Changing a nanobody's interface with a DUF1896 domain-containing protein

The starting design was a nanobody modelled against a largely helical surface of a DUF1896 domain-containing protein. All structures and binding effects described here were predicted by computation, and none was measured in a laboratory.

Target sequence: MTAIHFSYYELSLLAFLRESHPEKADDIPFVKERAAGASEAYAEAFNAGLPIAECIGIANNTLYAGLHFSRHDTISSVLWNEFSAEVPLEAVRETAIRLRPLLESIFAKYPISDEFAYMPEYNSLYTEITGFVQLKLEEDGIL

Starting nanobody: QVQLVESGGGLVQPGRSLRLSCAASGYGFSIRLAAWYRQAPGKQRELVASIFGDDNTKYADSVKGRFTISRDNGKNTVYLQMNSLKPEDTAVYYCNVGWGLYWGQGTQVTVSS

Co-folded model of the target and the binder:
Amino acid sequence: MTAIHFSYYELSLLAFLRESHPEKADDIPFVKERAAGASEAYAEAFNAGLPIAECIGIANNTLYAGLHFSRHDTISSVLWNEFSAEVPLEAVRETAIRLRPLLESIFAKYPISDEFAYMPEYNSLYTEITGFVQLKLEEDGIL
Amino acid sequence: QVQLVESGGGLVQPGRSLRLSCAASGYGFSIRLAAWYRQAPGKQRELVASIFGDDNTKYADSVKGRFTISRDNGKNTVYLQMNSLKPEDTAVYYCNVGWGLYWGQGTQVTVSS
Repeated sequence: MTAIHFSYYELSLLAFLRESHPEKADDIPFVKERAAGASEAYAEAFNAGLPIAECIGIANNTLYAGLHFSRHDTISSVLWNEFSAEVPLEAVRETAIRLRPLLESIFAKYPISDEFAYMPEYNSLYTEITGFVQLKLEEDGIL
Repeated sequence: QVQLVESGGGLVQPGRSLRLSCAASGYGFSIRLAAWYRQAPGKQRELVASIFGDDNTKYADSVKGRFTISRDNGKNTVYLQMNSLKPEDTAVYYCNVGWGLYWGQGTQVTVSS
């Protein structure tokens, strides 16, 4: 049933986007396109005779491609680790959502990819975000 | 959609231990941030423990050394091991995942002689 298949991958992706890519969570055409692609990838792998576990893995790779590195999670981790006195845990999500568009010029300098969190440049990005957040909090008299 | 089910609460004597569990269903990707809060009658809900990733943890001063937050990513489950319980720990304990996005219904912990 199309609605049932649509619901599973769409719901899974929506939950992930809400947590890790909130700027994309309202983009329903994107969600539908990805979910359809994941379903197609599953069927293709299944028809090629791959084990079910491998079919699931291939579908998930398609569903989440390009989304494994999260700008939002990176900002959230900086706030949680470095600014817990200024930003309580309950405010981290909203603060990170507000900060993300202000950090676009910093993110643009880095080779963001699904593997970026494992690259040495991640530490440079993290430090740069920390410095920006410090400056922004000082300018705003503490968010 | 996402559902959180807490379990493991109960009535125990002071000095005893309990282990709380929070199982997330409908969540197809690993939890990044999970936290336990508690709320005693007539009081504000307070943060007890949080975990980011696999082993980056924080605790309220009132529970440090007694409580341990942990997780099992294979089961999408978060745990709170509560040792050396005191009457002051009496509260409803709530699981939260996703930086405040999803909350459980709570499990009662009562520490009384």

Residues are numbered sequentially along each chain, not by an antibody scheme. The nanobody's CDR1 met target F16, E19 and D73 and reached W80 and L89. CDR2 gathered around target W80, CDR3 stretched from there to R18 and R93, and framework residues Y37 and L47 met target E90 and L89. Each mutant was made from the running best and compared with it.

The first mutant was L101→E, in CDR3, where the leucine lay against target R18, E19 and R93. It ranked far worse, and no reliable binding arrangement emerged. Although two of those neighbors are positive, the leucine probably used the hydrocarbon stems of their side chains, a poor setting for a carboxylate.

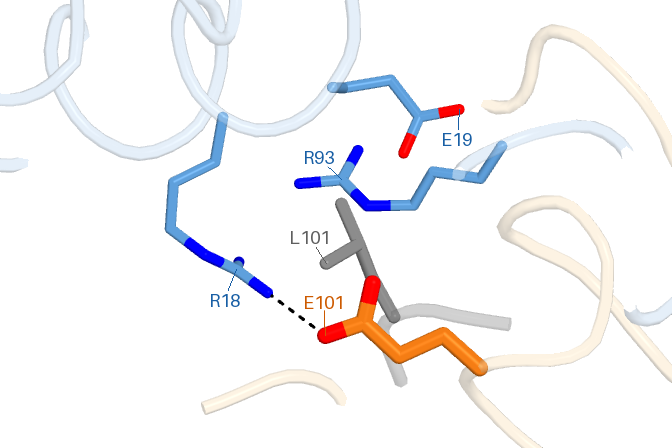
L101→E beside target R18, E19 and R93, with the old side chain gray, the new one orange and target residues blue. Each close-up shows one of several predicted models, with close polar atoms joined by dashes; a bond that most other predictions lack is treated as absent in the text.

In CDR2, F52→T replaced a ring resting on target S77 and W80. Predicted affinity was much lower, and the nanobody could not be placed with confidence. Threonine is probably too small to cover the same surface.

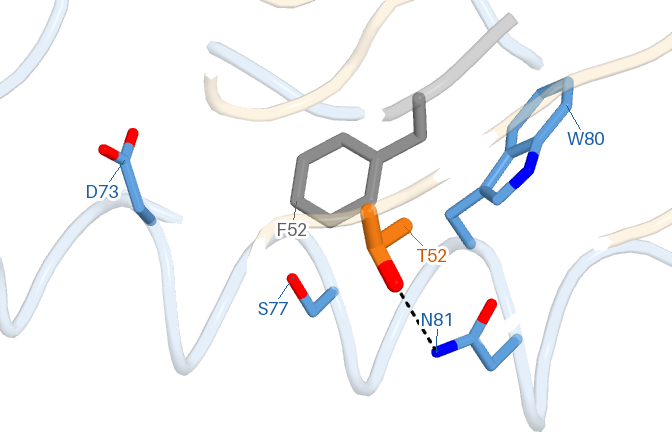
F52→T with target D73, S77, W80 and N81.

The CDR1 change F29→I altered a residue in contact with target F16. This mutant ranked far worse and had no dependable fit. Isoleucine is also hydrophobic, so the loss suggests that a flat aromatic ring mattered.

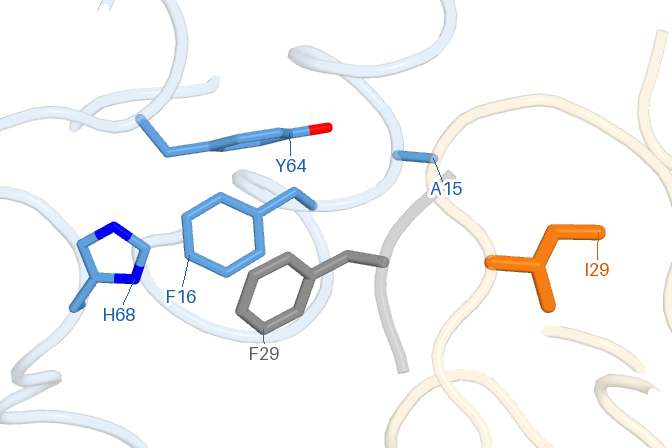
F29→I overlaid on the earlier pose, with target A15, F16, Y64 and H68.

N96→D changed a CDR3 residue that only grazed target L89. Predicted affinity fell sharply, leaving the complex uncertain. So light a contact does not explain this, though a charge beside leucine may be costly.

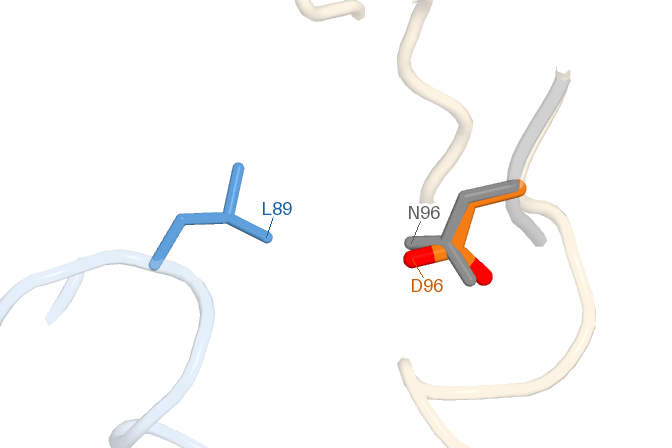
N96→D overlaid on the earlier pose, with target L89.

L101→V returned to the leucine lying against target R18, E19 and R93. The mutant ranked far worse, without a trustworthy pose. Hydrophobicity alone seemed insufficient, and the shorter valine may have lacked the necessary reach.

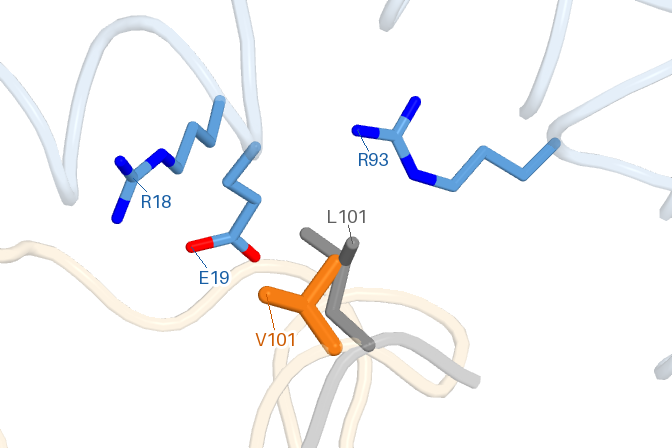
L101→V with target R18, E19 and R93.

In CDR2, N56→L replaced an asparagine that touched target W80 and hydrogen-bonded to N81. Predicted affinity was lower. Leucine kept the W80 contact, but its side chain cannot form hydrogen bonds, and losing the link to N81 was the likely cost.

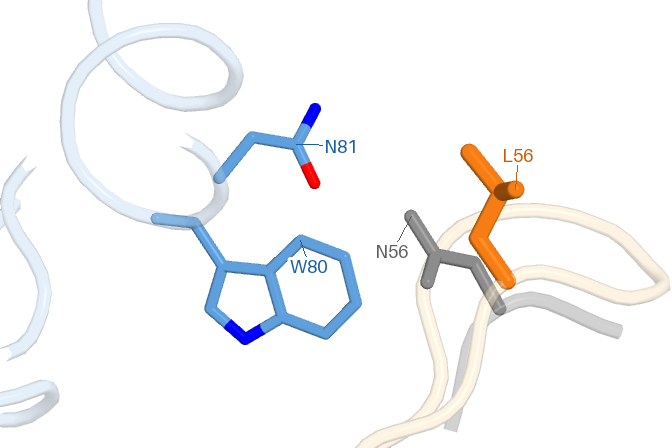
N56→L with target W80 and N81.

W99→N exchanged the CDR3 tryptophan that spanned target S76, W80, V92 and R93. It ranked far worse, and its position on the target was unresolved. A small polar amide presumably could not fill the space left by the broad indole ring.

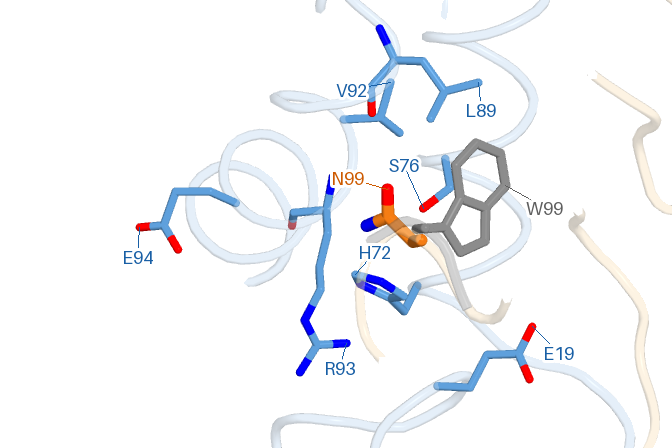
W99→N overlaid on the earlier pose, with target residues including S76, L89, V92 and R93.

R32→Y altered a CDR1 arginine that formed a salt bridge with target D73, leaned on E19 and made a backbone hydrogen bond to it. Predicted affinity was far lower, with no convincing complex. Between these acidic residues, the positive charge was probably important.

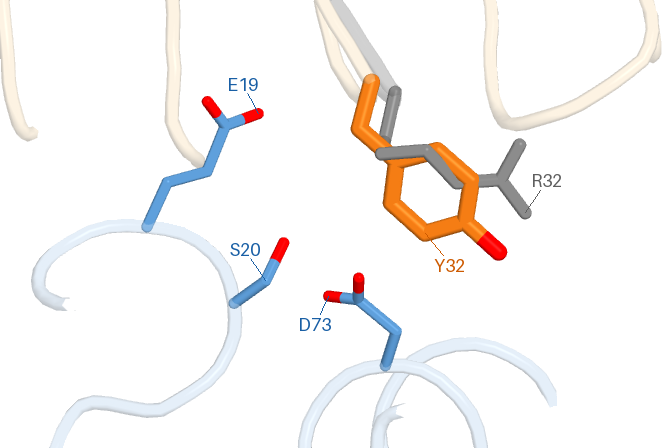
R32→Y with target E19, S20 and D73.

F29→Y added a hydroxyl to the CDR1 ring that met target F16. The mutant ranked better and became the running best. Tyrosine kept the F16 contact, while binder Y27 gained a contact with target E19 and binder R32 lost its backbone hydrogen bond to that residue. The retained ring and a small adjustment of the loop may account for the gain.

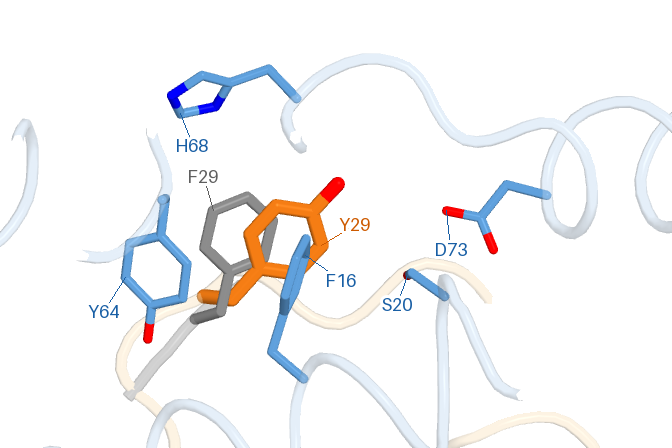
F29→Y with target F16, S20, Y64, H68 and D73.

With Y29 in place, L101→Q put a neutral amide where leucine touched target R18, E19 and R93. Predicted affinity dropped steeply. Glutamine retained only R93, which binder W99 also touched in this model. Taken with glutamate and valine, the result suggested a need for both leucine's length and its nonpolar tip.

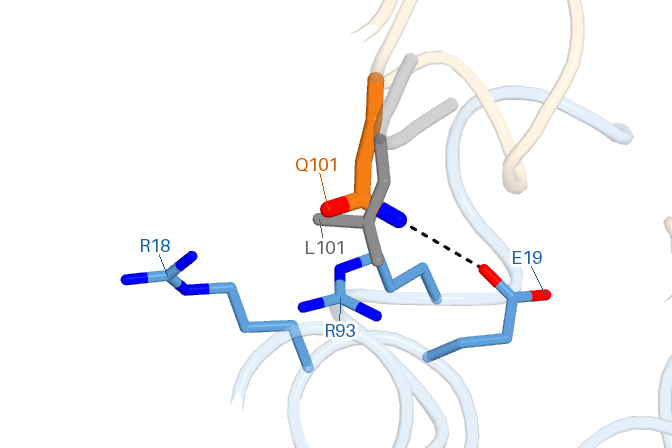
L101→Q with target R18, E19 and R93.

K58→V shortened a CDR2 lysine that lay along target W80 and hydrogen-bonded to its backbone. It ranked far worse, and no firm placement was found. Valine lacks both the long stem and the amino group that probably supported those interactions.

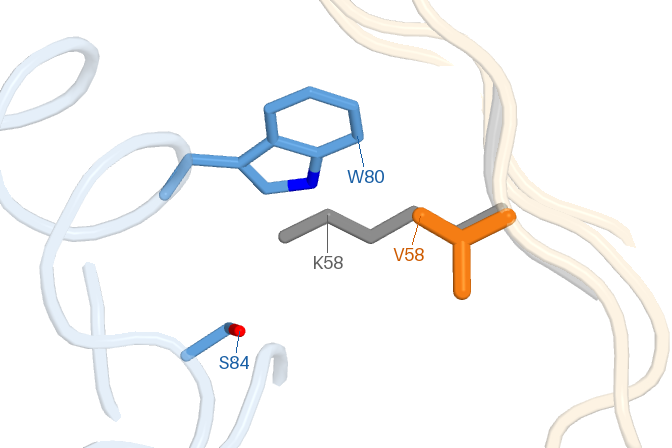
K58→V overlaid on the earlier pose, with target W80 and S84.

Y102→H changed a CDR3 residue that just brushed target A15 and R18. This mutant ranked worse. Histidine made no lasting target contact, and although binder W99 gained target R93, binder L33 lost W80. The smaller ring may have shifted how the nanobody sat.

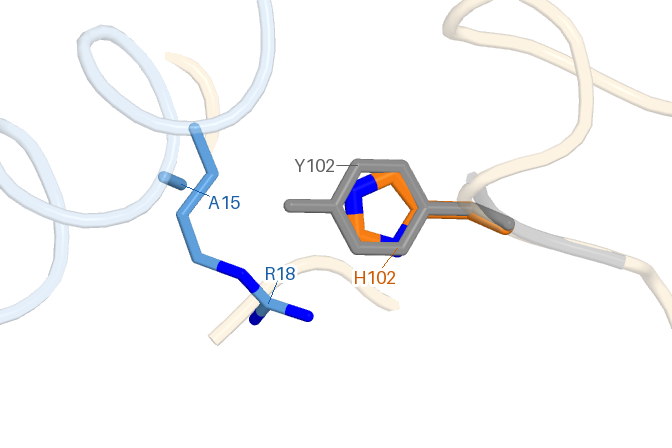
Y102→H with target A15 and R18.

R32→D reversed the charge of the CDR1 residue paired with target D73. Predicted affinity was much lower, and the binding arrangement was doubtful. Like tyrosine, aspartate could not preserve the salt bridge, and it probably added repulsion.

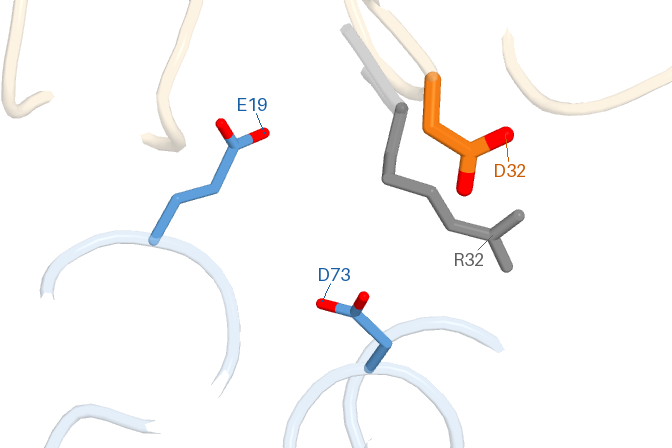
R32→D overlaid on the earlier pose, with target E19 and D73.

G98→D added a side chain to a CDR3 glycine that only skimmed target E19 and R93. It ranked far worse and yielded no reliable pose. Crowding, repulsion from E19 or lost backbone freedom could each be responsible.

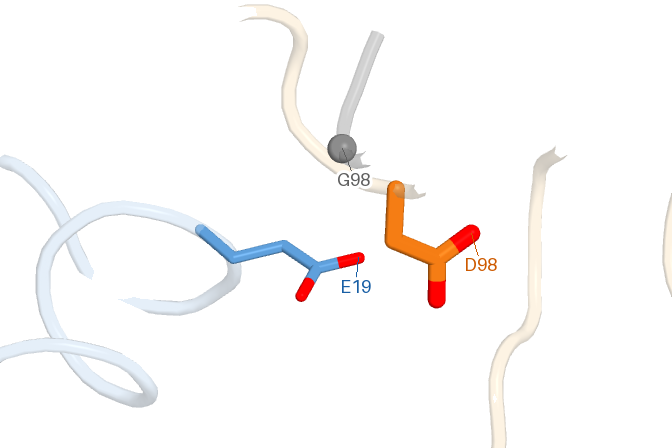
G98→D overlaid on the earlier pose, with target E19.

L33→F introduced a ring in CDR1 where leucine met target W80 and L89. Predicted affinity was much higher, and this mutant, still carrying Y29, became the running best. Phenylalanine kept both partners. Elsewhere on the binder, R32 gained a hydrogen bond to the backbone of target H68, S50 gained one to W80, and F52 reached D73, while N56 lost its bond to N81. The larger ring probably filled the hydrophobic patch more completely and helped seat its neighbors.

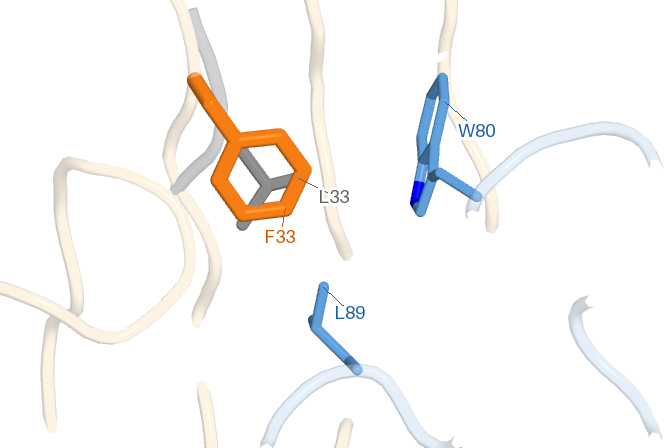
L33→F with target W80 and L89.

V97→S changed a CDR3 valine in marginal contact with target E19. The mutant ranked worse. Serine held no steady target contact, and binder Y29 traded its contact and hydrogen bond with target H68 for contacts with A15 and E19, including a hydrogen bond to the latter. Valine may therefore have helped position CDR1.

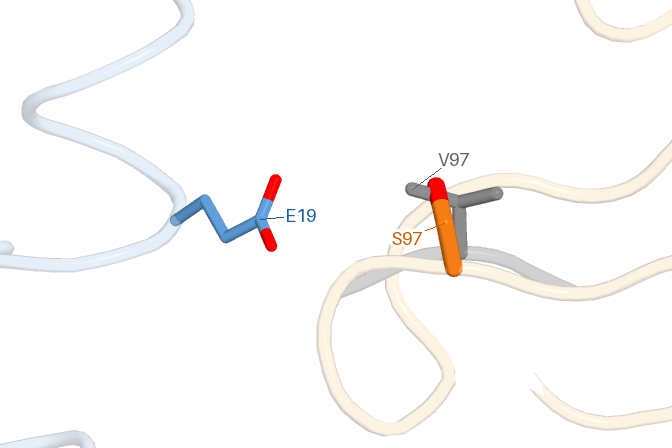
V97→S with target E19.

S50→R enlarged a CDR2 serine that touched and hydrogen-bonded to target W80. Predicted affinity was far lower. Arginine still touched W80 but bonded to N81 instead. Binder L47 gained target W80 and binder W103 gained L89, yet F33 and L47 both lost L89, and Y37 lost its hydrogen bond to E90. The bulky side chain apparently displaced this part of the interface.

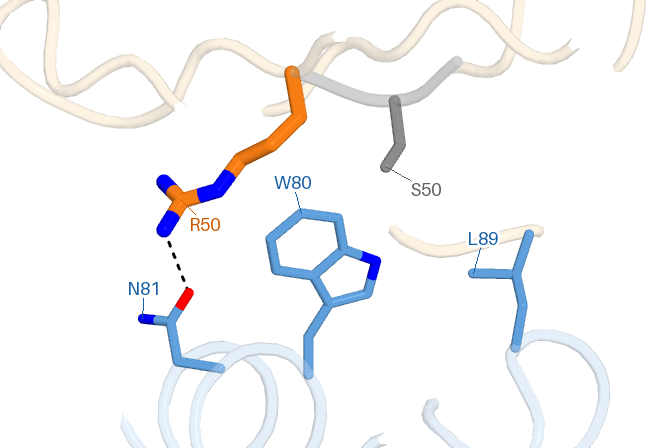
S50→R with target W80, N81 and L89.

The best design overall carried F29→Y + L33→F. It ranked far better than the start, and its interface was predicted with confidence.

Final nanobody: QVQLVESGGGLVQPGRSLRLSCAASGYGYSIRFAAWYRQAPGKQRELVASIFGDDNTKYADSVKGRFTISRDNGKNTVYLQMNSLKPEDTAVYYCNVGWGLYWGQGTQVTVSS

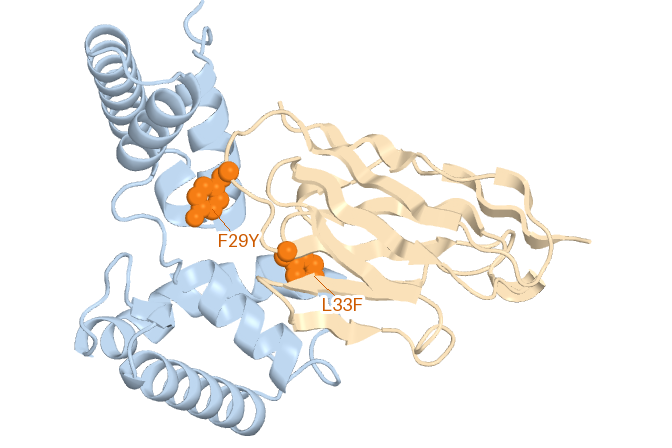
The final complex, with the target pale blue, the nanobody pale orange and the changed side chains as orange spheres.

Against this target, the predictions favor large aromatic side chains around its W80 and L89, supplied by binder F33, F52 and W99. Target W80 also suits a small serine at binder position 50 and a long lysine at 58, both making hydrogen bonds, with asparagine preferred to leucine at 56. Framework Y37 and L47 cover target L89, and Y37 bonds to E90, though neither was varied.

Elsewhere, the predictions favor tyrosine at binder position 29, which in the final model met target F16 and Y64 and hydrogen-bonded to H68. They also favor arginine at 32 opposite target D73, and leucine at 101 against R18, E19 and R93. The changes to avoid are shrinking the interface aromatics, removing the charge at 32, crowding position 50 and adding acidic residues at 96, 98 or 101. Even the lightly touching binder V97 and Y102 ranked better left as they were.